The target is a YdhG-like domain-containing protein from Cytophagia.

Target sequence: MNRFQPIGFQDLDDLFEFIPDEELQLVKVLRNLVYDCIPEVQEKLSYNVPFFRLKRNICFIWPGSVPWGGTFKGVQFGFIQGHLLSHDGYLETGKRKYVRTKIFKKPQEIEFDKMSALLFEALEIDQKT

Starting nanobody, numbered sequentially along the chain: QVQLQESGGGLVQAGGSLRLSCAASGNIFSNYPMGWYRQAPGKERELVASITLFGRTLYADSVKGRFTISRDNAKNTVYLQMNSLKPEDTAVYYCAANDPAGWGRLEKGSEYVEYWGQGTQVTVSS

Predicted structure:
Amino acid sequence: MNRFQPIGFQDLDDLFEFIPDEELQLVKVLRNLVYDCIPEVQEKLSYNVPFFRLKRNICFIWPGSVPWGGTFKGVQFGFIQGHLLSHDGYLETGKRKYVRTKIFKKPQEIEFDKMSALLFEALEIDQKT
Amino acid sequence: QVQLQESGGGLVQAGGSLRLSCAASGNIFSNYPMGWYRQAPGKERELVASITLFGRTLYADSVKGRFTISRDNAKNTVYLQMNSLKPEDTAVYYCAANDPAGWGRLEKGSEYVEYWGQGTQVTVSS
């Protein structure tokens, strides 16, 4: 627990109980998407949110109600090595050098084909080294 | 109330067909991969077929080409169409909903299943 995040979850169930139902629905759909694309991925809480890795961290799911100095509406999906992805502006860069993200507010906003293609590309990048 | 309810089991001759149905509560149907397991007398419960929220399927080698899993989102129902049935398919068939973390690990048994149905008997006579 750090000063930007005055909470601590022991497991996914703690996270699921903490976040509102609309964020929980998005988190569950996005978790289904990650495992559908990368069935062998390893999931671990980092910063109280799900991170997914094989050799290295690949992606994460950040519910907006889980604070990092503040909160936001929706659920953020992030690619750790997003700078290497061919996303044609679909993902947000912000001020981050490597991470690229997309915030979803409704399950219907999740474009399965685009996200799957990005997840497969991210998997390929993870496996190159 | 009942979270997963199977129907469609029964007695059938070898070479015949059955369709199993599993009606699920909307919360389970919308948030979990769904599937079918079976347990023959004296054996461990084993995966038969599974389907994700996005329609990807996984089948046990013993049923590939003979069984088809599908989902009807309007009815919150998963189906198992069983064709070319063999006496070896005789078992109690269970509808299941599993955590997505189990998707790539389903052949290692039932440890990721969070909800089970009550089971329906399928008996294939020779």

All structures and binding effects described here are computed, not measured.

## Variant 1: P100S

In the binder's CDR3, P100 rests against target R31, N32 and Y35, and this variant makes it serine. The calculation strongly disfavors the replacement, so the starting design remains the incumbent. No reliable binding geometry emerges. Serine probably gives up both the ring's nonpolar surface and its restraint on the loop backbone.

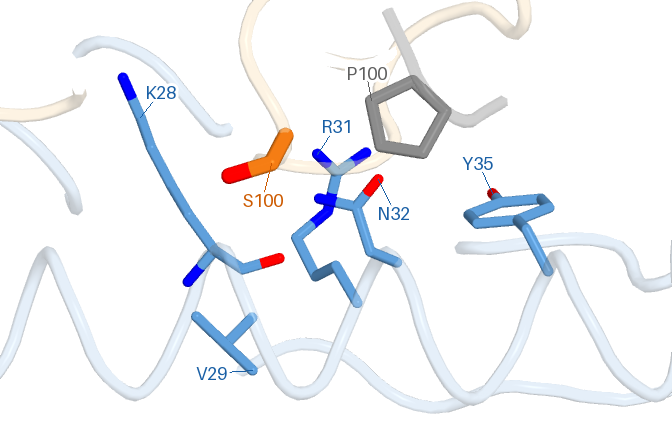
P100S laid onto the earlier design's pose, with the old side chain gray, the new one orange, and target residues including R31, N32 and Y35 blue. Throughout, dashed lines are the polar contacts of just the one model drawn; the text counts only contacts that most of the models share.

## Variant 2: Y32N

Asparagine replaces binder Y32, a CDR1 residue that only grazes target K28 and N32. Predicted affinity increases, and Y32N is carried forward. The new side chain keeps just a faint contact with the target's N32, so the contacts do not explain the gain.

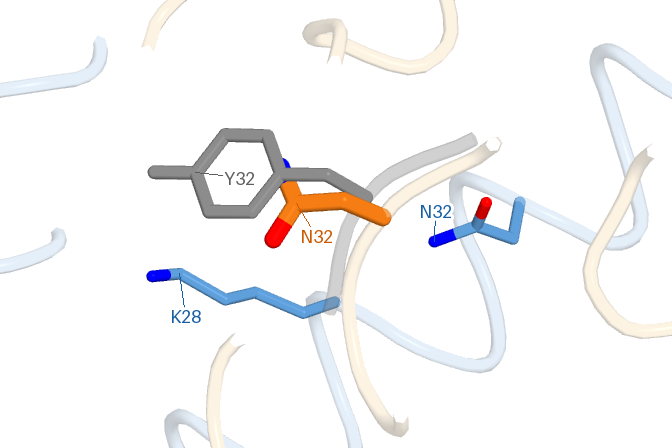
Y32N in the binder, beside target K28 and N32.

## Variant 3: R56Q

Binder R56, in CDR2, forms a salt bridge with target D36 and a hydrogen bond to its backbone. With glutamine here, the nanobody is predicted to bind far more weakly, and the incumbent stands. The variant cannot be placed with confidence. Glutamine can donate hydrogen bonds but is shorter and neutral, which suggests that charge or reach matters.

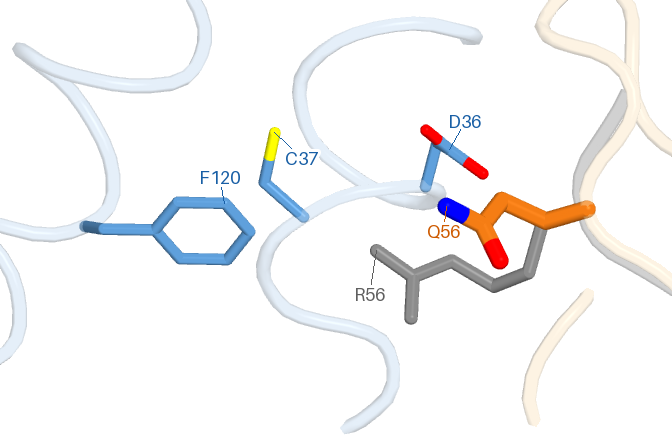
R56Q overlaid on the earlier pose, near target D36, C37 and F120.

## Variant 4: T52R

Arginine takes the place of binder T52, a CDR2 residue that lies against target D36 and hydrogen bonds to it. The predicted effect is strongly negative, and threonine stays. The model settles on no convincing complex. Although another positive charge near an aspartate looks attractive, arginine is probably too long for a site where a small hydroxyl-bearing residue already reaches its partner.

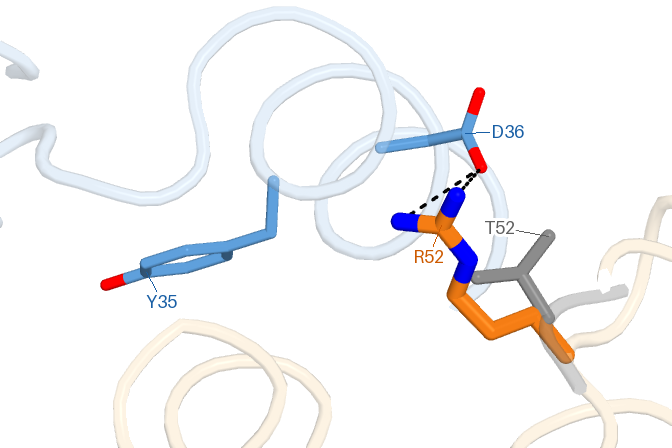
T52R with target Y35 and D36.

## Variant 5: F54Q

The ring of binder F54 in CDR2 lies across target N32, L33, D36 and F112. Exchanging it for glutamine is predicted to destabilize the complex greatly, leaving the incumbent in place. There is no trustworthy pose to inspect, but a polar amide is likely a poor partner for the hydrophobic side chains of L33 and F112.

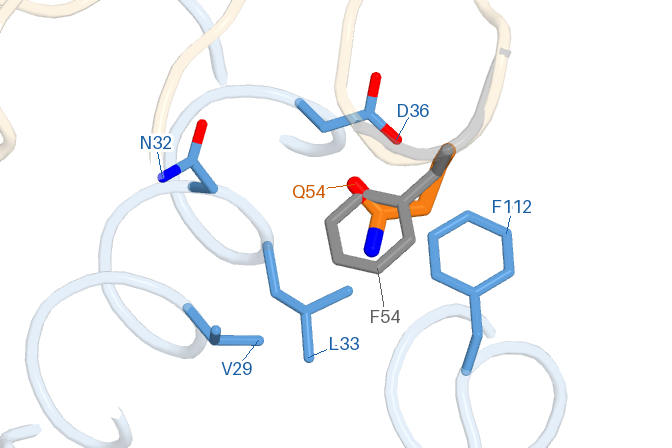
F54Q superimposed on the earlier pose, among target N32, L33, D36 and F112.

## Variant 6: A101R

Binder A101, which touches target Y35 from CDR3, becomes arginine. Predicted affinity is essentially unchanged, and the incumbent keeps alanine. The arginine still leans on Y35 but brings its charge close to target R31. Any benefit from the longer side chain may be offset by that repulsion.

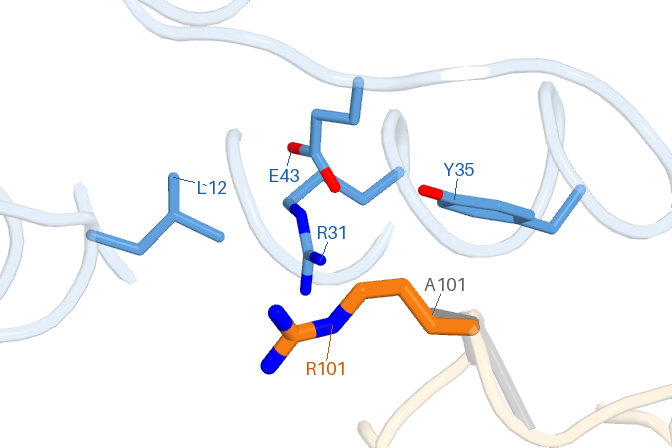
A101R near target L12, R31, Y35 and E43.

## Variant 7: D99G

This replacement puts glycine at binder D99, the CDR3 residue that forms a salt bridge with target R31. Predicted affinity decreases sharply, so aspartate is retained. How the variant would sit is uncertain. Glycine removes the countercharge to R31 and frees the backbone, and either change could contribute.

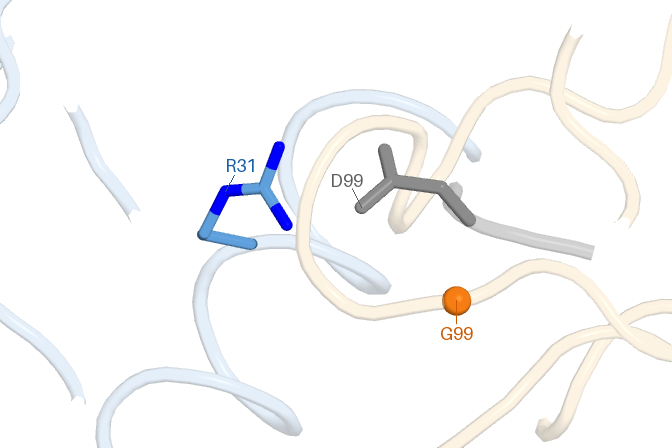
D99G laid onto the earlier pose, opposite target R31.

## Variant 8: P100S

Serine is now tried at binder position 100 in the Y32N background, where proline still contacts target R31, N32 and Y35. The variant is heavily disfavored by the calculation and is dropped. Its placement is again unreliable, so the CDR1 change apparently does not relieve the dependence on proline.

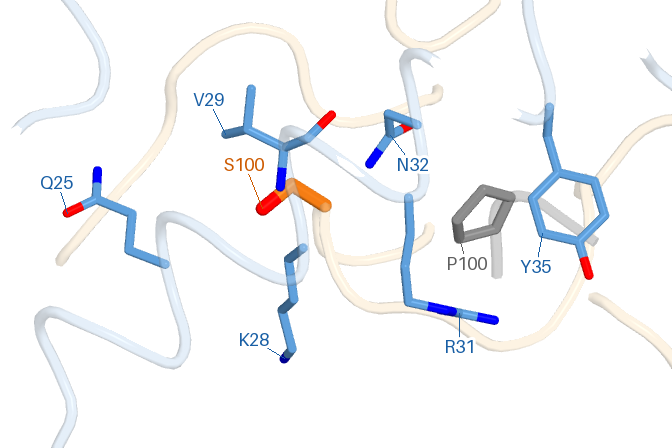
P100S overlaid on the earlier pose, with target residues including R31, N32 and Y35.

## Variant 9: R56M

Methionine replaces binder R56, which engages both the carboxylate and the backbone of target D36. The predicted effect is large and negative, and arginine stays. No dependable pose results. Methionine offers a long, flexible chain without charge or hydrogen bond donors, so together with R56Q this points to the guanidinium group as the useful part.

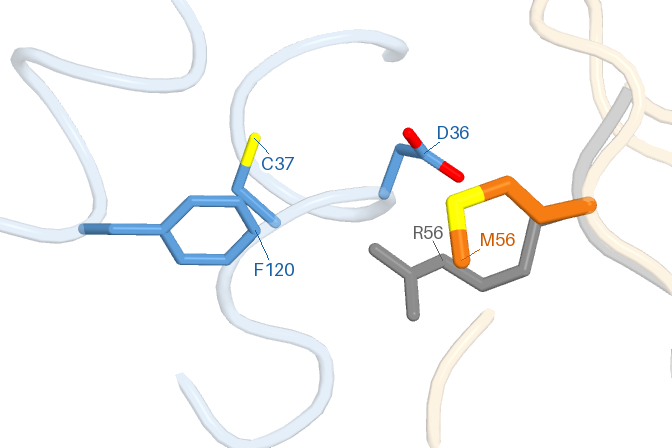
R56M superimposed on the earlier pose, beside target D36, C37 and F120.

## Variant 10: F54L

Binder F54, in contact with target N32, L33, D36 and F112, is changed to leucine. This variant is predicted to bind more tightly, making Y32N/F54L the incumbent.

Leucine keeps the packing with L33 and D36, gives up N32 and F112, and hydrogen bonds to D36 through its backbone. Other contacts shift too. The backbones of binder L53 and S30 gain hydrogen bonds to target D36 and N32, respectively. Binder N31 trades its backbone bond to target N32 for a hydrogen bond to target Q25, and binder P100 loses contact with target R31. A smaller but still hydrophobic side chain plausibly lets the loops settle better against the target helix.

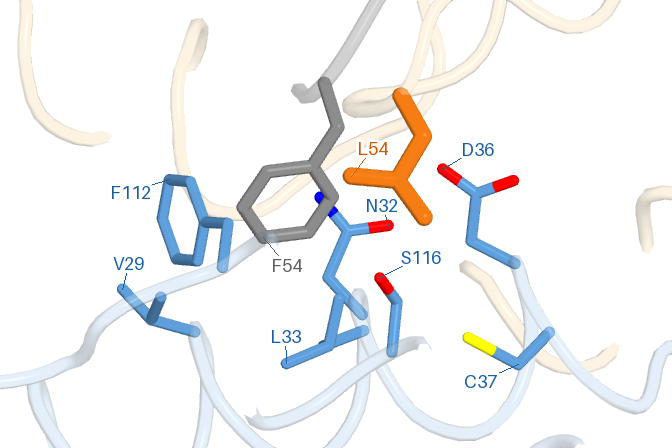
F54L surrounded by target residues including N32, L33, D36 and F112.

## Variant 11: P33A

In CDR1, binder P33 only brushes target N32, and here it becomes alanine. Predicted affinity decreases, and proline is kept. Alanine makes the same marginal contact, while new hydrogen bonds join binder N27 to target Q25 and the backbone of binder N32 to target N32. These contacts do not account for the loss; proline may help by holding the loop's shape.

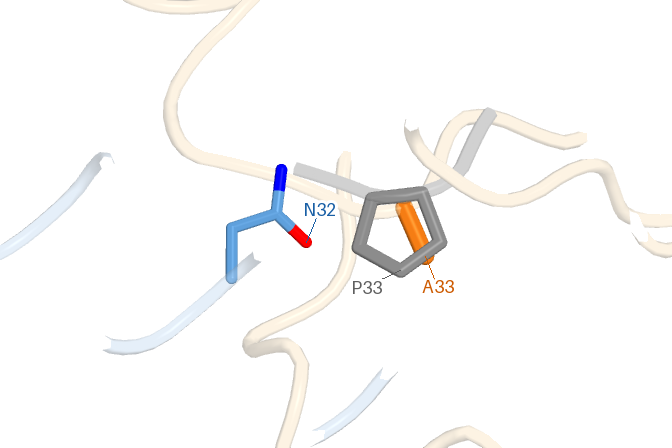
P33A next to target N32.

## Variant 12: N31T

Threonine replaces binder N31, the CDR1 residue that hydrogen bonds to target Q25 and lies along target K28. The calculation strongly disfavors it, and the incumbent is unchanged.

T31 touches both residues but loses the bond to Q25, and its backbone bonds to target N32. Binder L54 gains contact with target F112, as does binder P100 with target R31. However, the backbone hydrogen bonds from binder S30, L53 and L54 disappear. This largely reverses the rearrangement seen with F54L, suggesting that asparagine helps maintain that seating.

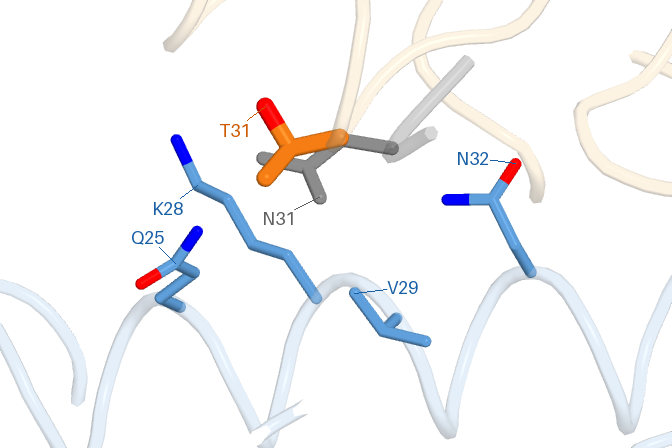
N31T with target Q25, K28, V29 and N32.

## Variant 13: R56Y

Binder R56, still salt-bridged to target D36 and bonded to its backbone, is exchanged for tyrosine. Much weaker binding is predicted, so the replacement is discarded. The variant's position on the target is unresolved. Tyrosine, like glutamine and methionine, is neutral, which strengthens the inference that D36 needs a positive partner here.

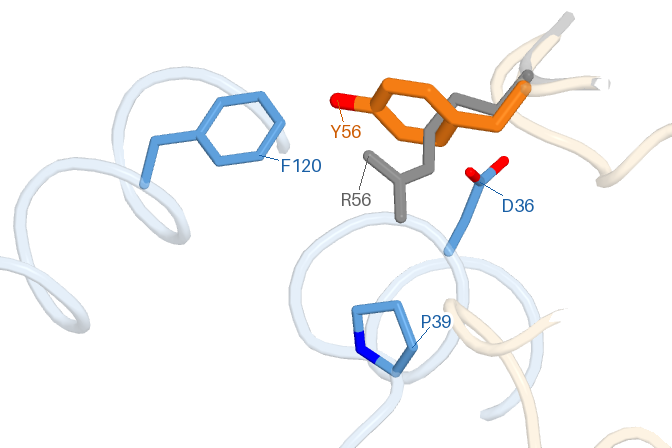
R56Y laid onto the earlier pose, near target D36, P39 and F120.

## Variant 14: P100S

In the Y32N/F54L incumbent, binder P100 contacts target N32 and Y35. Serine in this setting is predicted to destabilize the complex severely, and proline remains. Once more, no credible pose appears. Since the contact with target R31 is already absent, proline's value more likely lies in its remaining packing or its rigidity.

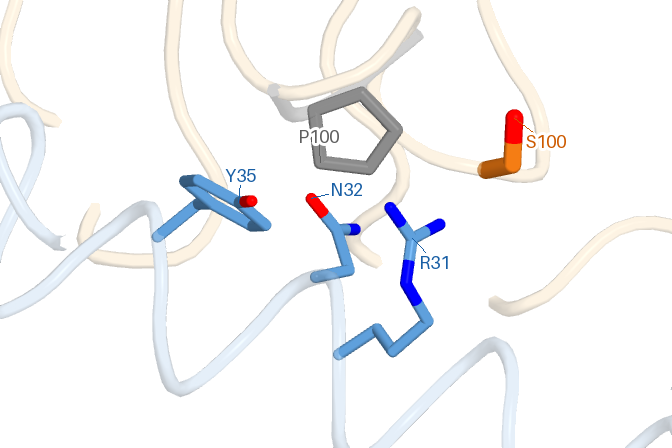
P100S overlaid on the earlier pose, beside target R31, N32 and Y35.

## Variant 15: L54V

Valine replaces binder L54, which nestles against target L33 and D36 and bonds to D36 through its backbone. Predicted affinity decreases steeply, and leucine is retained. Valine preserves the interactions with D36 but no longer reaches L33. Taken with phenylalanine, leucine and glutamine, this suggests that the side chain must be both nonpolar and long enough to meet L33.

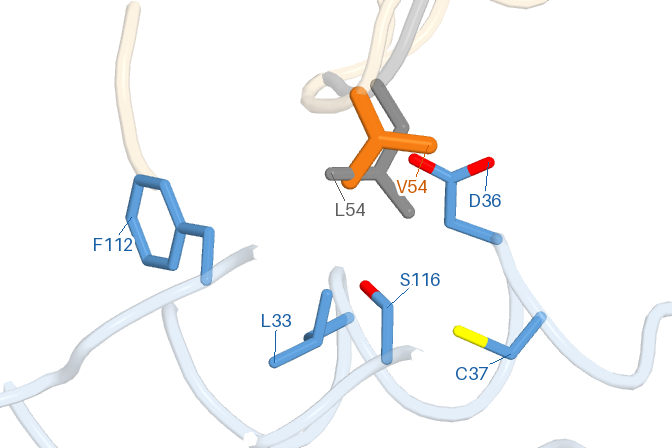
L54V among target residues including L33, D36 and F112.

## Variant 16: S30L

Binder S30, whose backbone hydrogen bonds to target N32 from CDR1, becomes leucine. The predicted effect is positive, and S30L joins the incumbent. The backbone bond persists and no new contact appears, so the contacts leave this improvement unexplained.

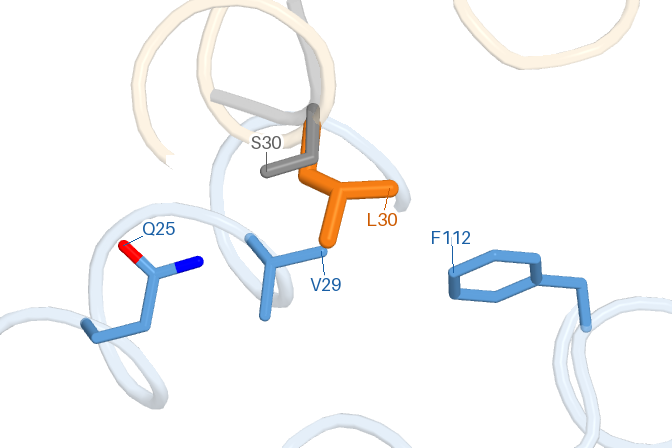
S30L with target Q25, V29 and F112.

## The resulting design

The best design is S30L/Y32N/F54L. It is predicted to bind far more tightly than the starting nanobody, and its interface is modelled with confidence.

Final sequence: QVQLQESGGGLVQAGGSLRLSCAASGNIFLNNPMGWYRQAPGKERELVASITLLGRTLYADSVKGRFTISRDNAKNTVYLQMNSLKPEDTAVYYCAANDPAGWGRLEKGSEYVEYWGQGTQVTVSS

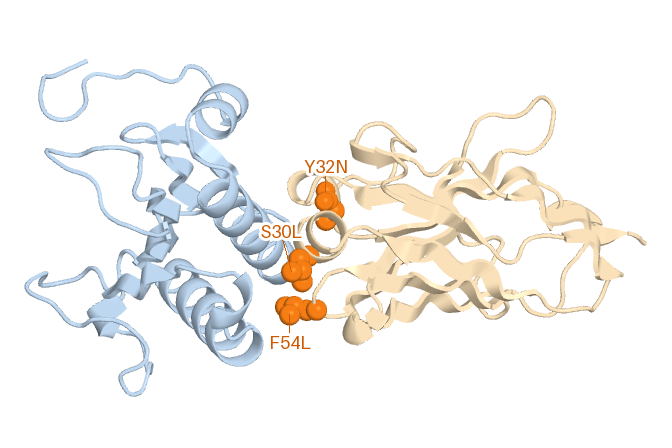
The whole final complex, with the target pale blue, the binder pale orange, and side chains that differ from the start as orange spheres.

## What the target wants

The predictions favor a binder that surrounds target D36 with CDR2: a small hydrogen-bonding threonine at 52, a positively charged arginine at 56, and backbone hydrogen bonds from L53 and L54. Those leucines also meet target F112 and L33, respectively. At binder position 54, leucine is preferred to the bulkier phenylalanine, and both fare much better than a short or polar residue.

In CDR3, the calculations favor an acidic D99 opposite target R31 and a rigid P100 against target N32 and Y35. Binder A101 also touches Y35 and tolerates arginine without benefit, while W103 contacts target P39 but is untested. In CDR1, they favor asparagine at 31 for its hydrogen bond to target Q25. They also prefer binder L30, N32 and P33, for reasons the contacts do not reveal.

The changes to avoid, by these predictions, are neutralizing binder R56 or D99, putting a long side chain at 52, giving up either P33 or P100, and disturbing the backbone hydrogen bonds that seat CDR1 and CDR2 on the target helix.